# Nanobody mutations against an Spx/MgsR family transcriptional regulator

## The target and its site

The target is a transcriptional regulator of the Spx/MgsR family. Its site is mostly helical, with a few loop residues, and mixes hydrophobic side chains with polar and charged ones.

Target sequence: MRIYYYPACGTCKKALKWLDENKIGYEKRHIVEANLTVKEVEDIYKKSGLPIQKMFNTSGRVYKELNLKEKLKDMTEKEKLELLASDGMLLKRPILVNRTFALIGFKEDEYREKLL

Starting nanobody sequence: QVQLVESGGGVVQPGRSLRLSCAASGFTISGKYMGWYRQAPGKQRELVASILVVFGFTNYADSVKGRFTISRDNSKNTMYLQMNSLKPEDTAVYYCAKGLTYAAPDLVAYWGQGTQVTVSS

Computed backbone of the complex, before any changes:
């Protein structure tokens, strides 16, 4: 079980606390320092079952500064995956992933359903 | 295996030009945050120029604005630094790099080996 997190992220702190309280084993990775490849981001995206738009940290500083709300409209899915892999600050976090599934963000009910 | 290989450094007189190249292998630069850094003797490594390749957005250190131009050729997987009107203060080892995030230029995933640029009369 792996979780990609950002230290200052409150949602990430909640997810880590929940995992610890429920004695779930996990390996944590800093979402920026992980330097995820395009293949790794694509694997997470496919396991999530979500639209690619849900993979983006739309409230983040990098997303806003690059005006991605407008620029993504003209990009292919392949280009979006490459962009997400280029900068971990663009990924919505936390990301909980294993061999079969990925959970994006933290919803306690989703964590309970998949892990308990 | 990821590699960044710089070339084009040398010894030149003040006022002359050089063009540095950075050939990347093991990844494609087309979607990446890339940069040129330099380190003068006894100084800390500093960002000189950067490019977010997918959009062509560039940034420059104040000391090089108007004199240096960062560019890329995606078909050759190569980044360039055109250095015009060179000054003795530009003397340094120049490194190309792949960054980790647009938000923090000091966070670098991969460094090149460096190429020496010496500007002296």
């Amino acid at each position: 079980m792996r979780i990609y997190y950002y230290p200052a992220c409150g949602t990430c702190k909640k997810a880590l606390k929940w995992l610890d309280e429920n004695k779930i084993g996990y390996e944590k990775r800093h979402i920026v320092e992980a330097n995820l490849t395009v293949k790794e981001v694509e694997d997470i995206y496919k396991k999530s079952g979500l639209p690619i738009q849900k993979m983006f940290n739309t409230s983040g500083r990098v997303y806003k500064e690059l005006n991605l709300k407008e620029k993504l409209k003209d990009m292919t899915e392949k280009e979006k995956l490459e962009l997400l892999a280029s900068d971990g600050m663009l990924l919505k976090r936390p990301i909980l992933v294993n061999r079969t599934f990925a959970l994006i963000g933290f919803k306690e009910d989703e964590y309970r359903e998949k892990l308990l | 295996q990821v590699q960044l290989v710089e070339s084009g450094g040398g010894v030149v007189q003040p006022g002359r030009s050089l063009r540095l190249s950075c050939a990347a292998s093991g990844f494609t630069i087309s979607g990446k945050y890339m940069g040129w850094y330099r380190q003068a003797p006894g100084k800390q490594r500093e960002l000189v120029a950067s490019i977010l390749v997918v959009f062509g957005f560039t940034n420059y250190a104040d000391s090089v604005k108007g004199r240096f131009t960062i560019s890329r050729d995606n078909s050759k997987n190569t980044m360039y630094l055109q250095m015009n009107s060179l000054k003795p203060e530009d003397t340094a080892v120049y490194y190309c790099a792949k960054g980790l995030t647009y938000a923090a230029p000091d966070l670098v995933a991969y460094w090149g080996q460096g190429t020496q640029v010496t500007v002296s009369s």

Numbering runs sequentially along each chain, without an antibody scheme. The target offers nonpolar surface at Val32, Val62, Leu66, Leu68, Met75 and Leu83, and hydrogen-bonding partners at Asn35, Ser86 and Asp87. The starting nanobody meets this site with all three of its binding loops, CDR1, CDR2 and CDR3.

Every complex described here is modeled, and every binding outcome is a prediction from those models rather than a measurement. Each candidate is made from the running best and compared with it, beginning with the starting design.

## Candidate 1: Tyr102Phe

With Tyr102Phe in CDR3, predicted binding is weaker. The binder's tyrosine lies against target Val62 and Leu66 and makes a backbone hydrogen bond to Asp87. Phenylalanine lacks only the hydroxyl, yet the variant has no reliable modeled placement, so the cause is unclear. The starting design remains the running best.

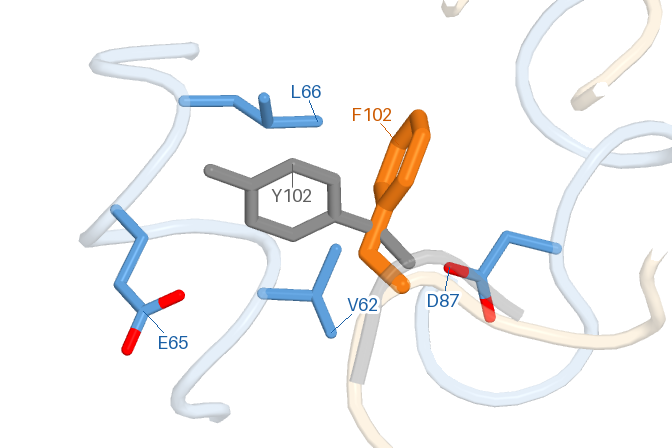
Tyr102Phe, with the old side chain in gray, the new one in orange, and target Val62, Glu65, Leu66 and Asp87 in blue. These views use one predicted model apiece and draw its polar contacts as dashes; the text follows the consensus of the predictions, so the two can differ.

## Candidate 2: Phe55Trp

Phe55Trp in CDR2 underperforms in silico. The binder's Phe55 rests among target Leu68, Lys71, Met75 and Leu83, a largely nonpolar patch. Tryptophan is also hydrophobic, but its double ring may be too bulky here. Its position is uncertain, so crowding is only an inference, and the mutation is dropped.

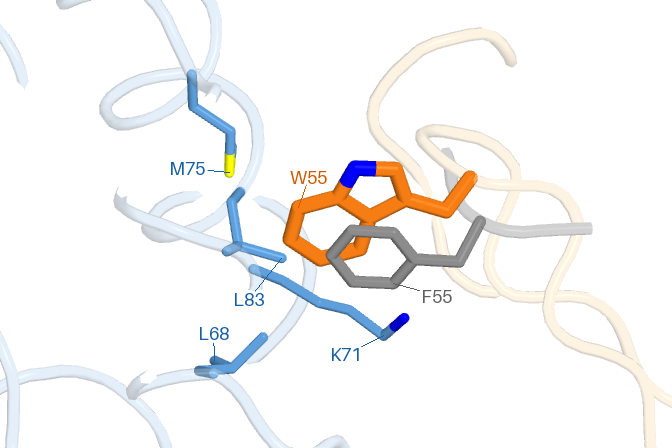
Phe55Trp beside target Leu68, Lys71, Met75 and Leu83.

## Candidate 3: Leu100Lys

Leu100Lys in CDR3 sends computed binding sharply down. The binder's leucine sits against target Asn35, whereas the lysine variant settles into no dependable arrangement. A polar neighbor does not necessarily welcome a charge, and partly burying lysine could cost more in lost hydration than it returns. Leucine stays.

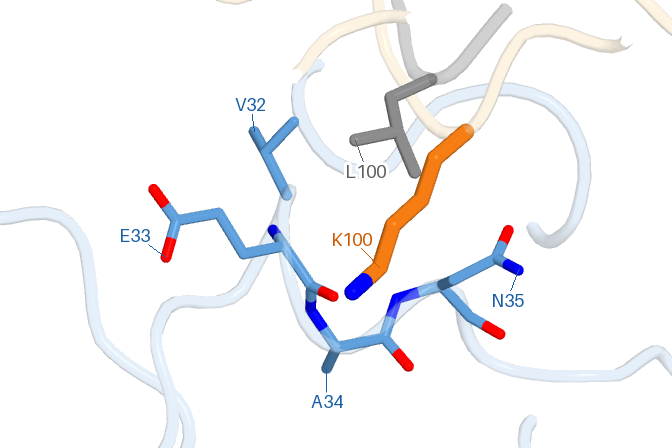
Leu100Lys overlaid on the earlier design's pose, with target Val32, Glu33, Ala34 and Asn35.

## Candidate 4: Leu100Phe

Predicted affinity decreases greatly with Leu100Phe. The side chain is still nonpolar, but the model cannot say whether it preserves leucine's contact with target Asn35. Hydrophobicity alone seems insufficient, perhaps because a flat, rigid ring fits poorly where a smaller branched chain sits. The running best is unchanged.

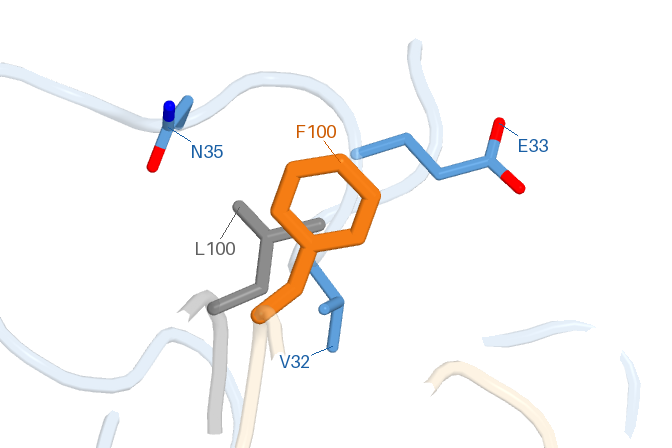
Leu100Phe near target Val32, Glu33 and Asn35.

## Candidate 5: Phe57Trp

Phe57Trp in CDR2 is predicted to be harmful. The binder's Phe57 leans on target Leu66 and Lys71, whose long hydrocarbon stem can serve as nonpolar surface. No trustworthy complex emerges with tryptophan, possibly because the larger ring has too little room. The mutation is not kept.

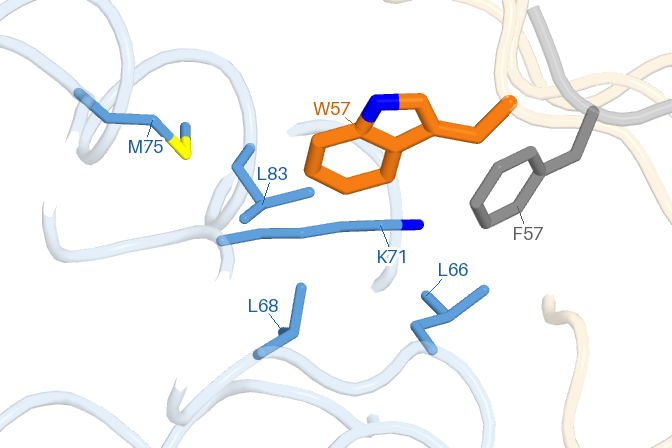
Phe57Trp with target Leu66, Leu68, Lys71, Met75 and Leu83.

## Candidate 6: Phe57Ile

Phe57Ile outperforms the running best in silico. Where phenylalanine presses against target Leu66 and Lys71, isoleucine only grazes them, so added contact does not explain the gain. Taken with the tryptophan result, this suggests that less bulk at position 57 lets the loop sit more comfortably. Phe57Ile is carried forward.

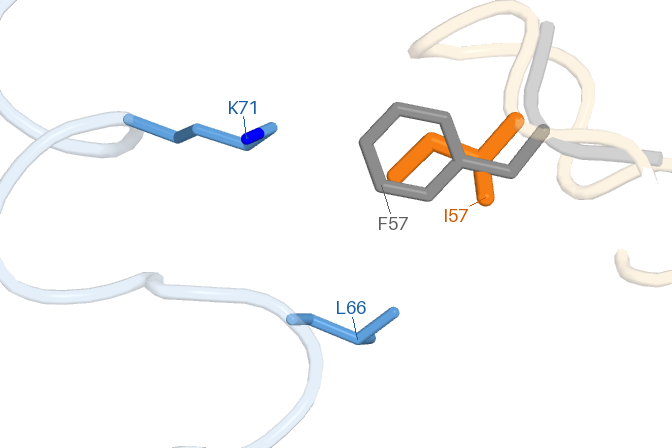
Phe57Ile next to target Leu66 and Lys71.

## Candidate 7: Tyr102Glu

Tyr102Glu makes predicted binding much weaker. The binder's tyrosine covers target Val62 and Leu66, while the glutamate variant cannot be placed with any assurance. A carboxylate probably suits those nonpolar residues poorly, and nearby target Glu65 and Asp87 may repel it. Tyrosine is retained.

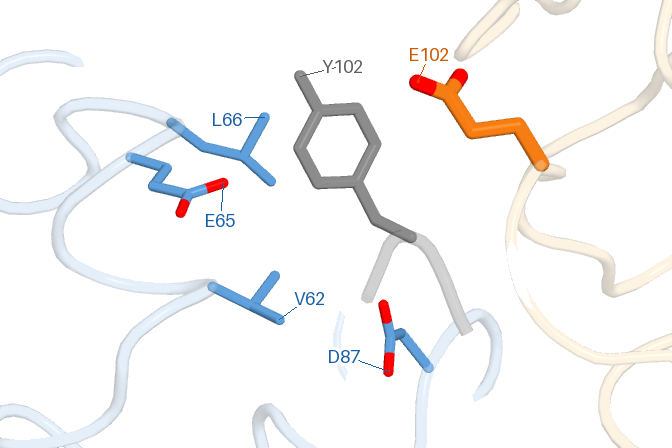
Tyr102Glu superimposed on the earlier design's pose, with target Val62, Glu65, Leu66 and Asp87.

## Candidate 8: Thr101Leu

Computed binding goes far down with Thr101Leu in CDR3. The binder's threonine does two jobs, touching target Val32 and hydrogen bonding to Asp87. Leucine is larger and has no hydroxyl. Either difference could matter, and the modeled complex is too uncertain to separate them. Threonine stays.

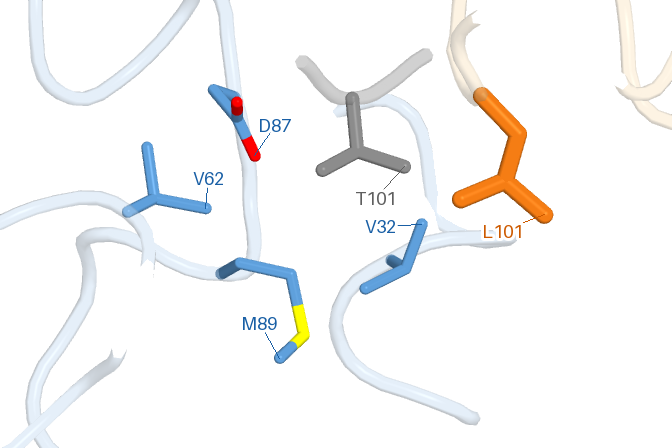
Thr101Leu placed on the earlier design's pose, with target Val32, Val62, Asp87 and Met89.

## Candidate 9: Tyr110His

With Tyr110His in CDR3, predicted affinity decreases. The binder's tyrosine hydrogen bonds to target Asn35, which histidine merely brushes. Histidine can form such bonds too, but it is shorter and plausibly lacks the reach in this arrangement. The mutation is set aside.

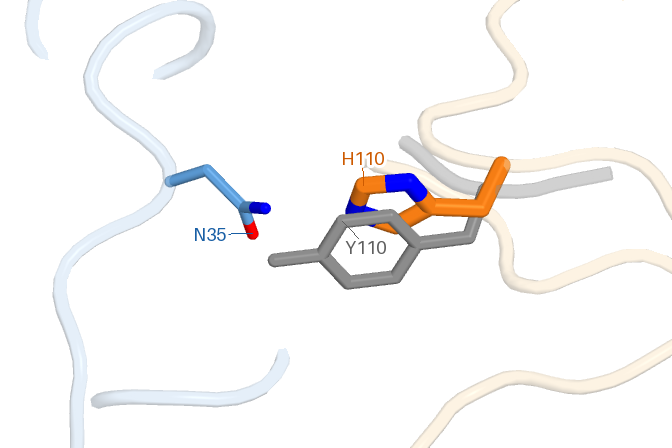
Tyr110His and target Asn35.

## Candidate 10: Tyr102Phe

Tyr102Phe, now on the design carrying Ile57, is predicted to be very harmful. Phenylalanine keeps tyrosine's packing against target Val62 and Leu66 and the backbone hydrogen bond to Asp87, so the contacts do not explain the loss. The hydroxyl appears to matter, although no partner for it is identified. The running best keeps Tyr102.

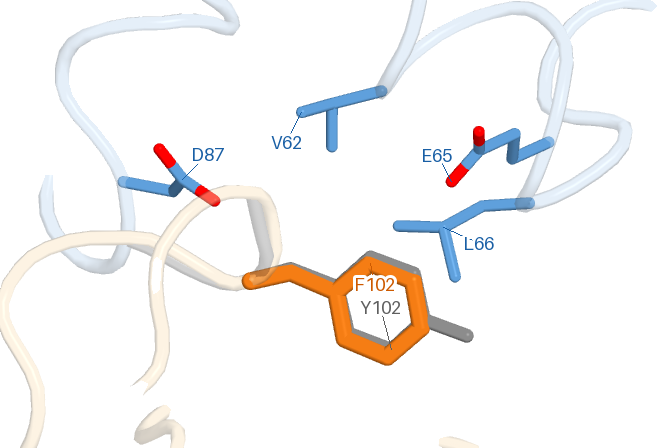
Tyr102Phe among target Val62, Glu65, Leu66 and Asp87.

## Candidate 11: Leu100Glu

Leu100Glu underperforms by a wide margin in silico. Leucine's contact with target Asn35 gives way to a poorly defined complex. Since both charges and an aromatic ring all fare badly, binder position 100 seems to call for nonpolar character and a leucine-like shape together. Glutamate is not adopted.

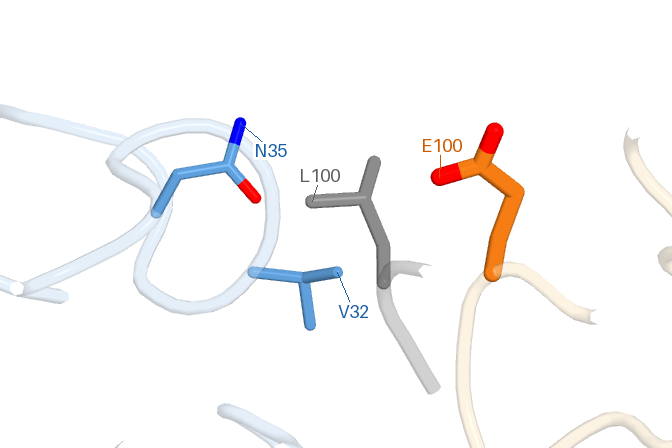
Leu100Glu beside target Val32 and Asn35.

## Candidate 12: Tyr102Leu

Predicted binding is weaker with Tyr102Leu. Like tyrosine, leucine contacts target Val62 and Leu66 and holds the backbone hydrogen bond to Asp87. The contacts explain neither the loss nor why it is milder than with phenylalanine in the same background. The running best still carries Phe57Ile alone.

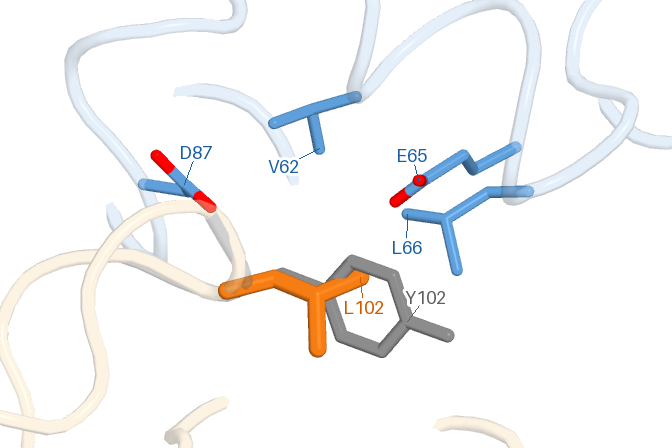
Tyr102Leu with target Val62, Glu65, Leu66 and Asp87.

## Candidate 13: Lys32Ala

With Lys32Ala in CDR1, predicted affinity increases greatly. The binder's lysine lies against target Ser86, which alanine hardly reaches, but the interface also changes elsewhere. Binder Gly31 gains a hydrogen bond from its backbone to that of Ser86, and binder Val54 now meets target Glu79 and Leu83. The hydrogen bond between binder Tyr110 and target Asn35 is lost.

A reasonable inference is that the long lysine holds CDR1 away from the helix, and that trimming it lets both CDR1 and CDR2 settle closer. A side chain can touch the target and still be in the way. Lys32Ala joins Phe57Ile in the running best.

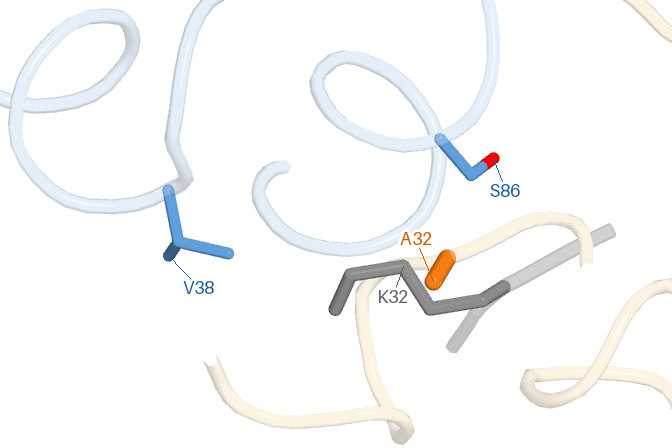
Lys32Ala near target Val38 and Ser86.

## Candidate 14: Tyr33Gln

Tyr33Gln in CDR1 is predicted to be harmless, leaving computed binding about the same. Both side chains only skim target Ser86, which probably explains why exchanging an aromatic ring for a flexible amide matters so little. The running best retains tyrosine.

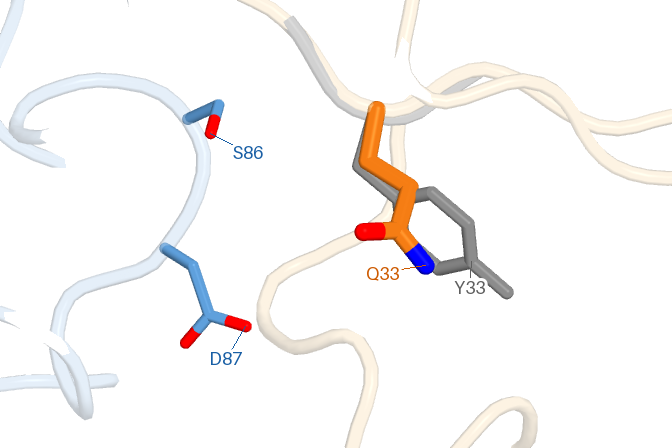
Tyr33Gln next to target Ser86 and Asp87.

## Candidate 15: Thr101Ile

Thr101Ile gives much weaker predicted binding. Threonine engages target Val32 and Asp87, whereas the isoleucine variant finds no convincing placement. Isoleucine shares threonine's branching near the backbone but, like leucine, adds bulk and removes the hydroxyl. Both results suggest a need for a small hydrogen-bonding residue, and Thr101 remains.

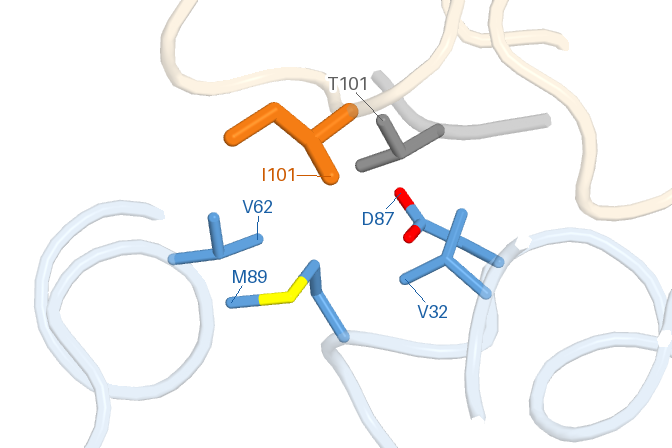
Thr101Ile among target Val32, Val62, Asp87 and Met89.

## Candidate 16: Tyr102Pro

Computed binding drops steeply with Tyr102Pro. Proline is much shorter than the tyrosine that covers target Val62 and Leu66. It also constrains the loop and lacks an amide hydrogen, which could disrupt the backbone bond to Asp87. The variant's geometry is too uncertain to confirm this, and it is discarded.

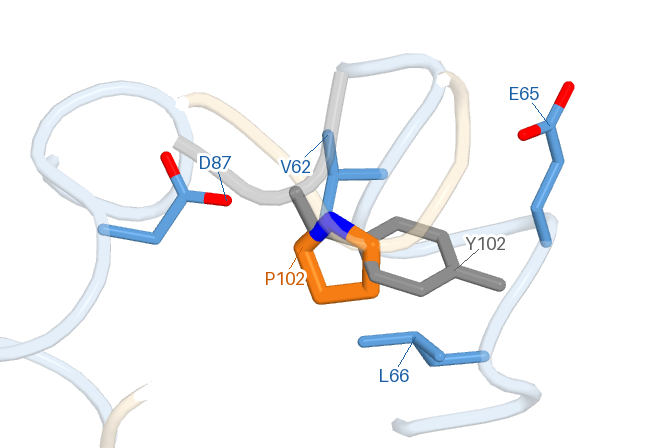
Tyr102Pro near target Val62, Glu65, Leu66 and Asp87.

## Candidate 17: Tyr102Ala

Tyr102Ala greatly underperforms in silico. Alanine keeps the backbone hydrogen bond to target Asp87 but gives up the packing against Val62 and Leu66. Farther away, binder Gly31 loses its backbone-to-backbone bond with target Ser86, and binder Val54 leaves target Glu79 and Leu83.

New contacts, from binder Thr28 to target Glu82 and from binder Thr101 to target Met89, do not compensate. The tyrosine side chain may therefore help seat the whole nanobody, and it is kept.

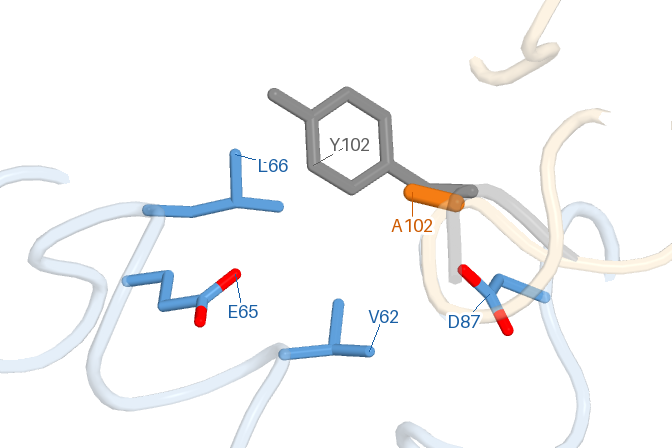
Tyr102Ala beside target Val62, Glu65, Leu66 and Asp87.

## Candidate 18: Phe55Leu

With Phe55Leu, predicted binding is stronger. Leucine retains phenylalanine's contacts with target Met75 and Leu83 and lets go of Leu68 and Lys71, while binder Ile57 now rests against target Leu66. Given the earlier loss with tryptophan, a smaller hydrophobic residue seems to let CDR2 fit more snugly. Phe55Leu is carried forward.

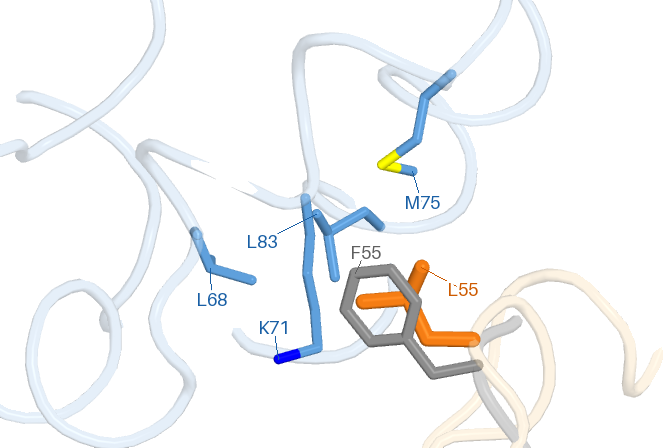
Phe55Leu with target Leu68, Lys71, Met75 and Leu83.

## The resulting design

The overall best carries Lys32Ala, Phe55Leu and Phe57Ile. Its predicted binding is far stronger than that of the starting design, and its interface is modeled with confidence.

Final nanobody sequence: QVQLVESGGGVVQPGRSLRLSCAASGFTISGAYMGWYRQAPGKQRELVASILVVLGITNYADSVKGRFTISRDNSKNTMYLQMNSLKPEDTAVYYCAKGLTYAAPDLVAYWGQGTQVTVSS

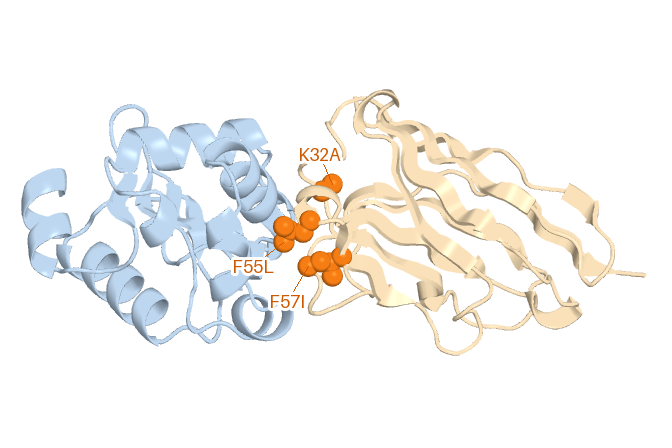
The whole final complex, with the target in pale blue, the binder in pale orange, and the side chains changed by Lys32Ala, Phe55Leu and Phe57Ile as orange spheres.

## What this target wants from a binder

In CDR3, the predictions favor Leu100, Thr101 and Tyr102 over every replacement tried. Leu100 supplies a branched nonpolar chain for target Val32 and Asn35. Thr101 offers a small polar side chain that meets Val32 and bonds to Asp87. Tyr102 covers target Val62 and Leu66 and adds a backbone bond to Asp87, and even phenylalanine is no substitute.

In CDR2, the predictions favor medium-sized aliphatic residues: leucine at 55 against target Met75 and Leu83, and isoleucine at 57 against Leu66 and Lys71. Binder Leu52 and Val54 complete the packing around target Leu83.

In CDR1, they favor a small residue at 32, apparently so that the backbone of Gly31 and Ala32 can bond to target Ser86, while binder Ser30 bonds to target Glu82. Position 33 tolerates glutamine. Target Asn35 keeps its hydrogen bond with binder Lys98, but its bond with Tyr110 is absent from the final interface, although tyrosine is preferred to histidine in the earlier background.

On these predictions, the things to avoid are charge or an aromatic ring at 100, larger nonpolar residues at 101, replacement of Tyr102, bulky aromatics at 55 and 57, and a long lysine at 32.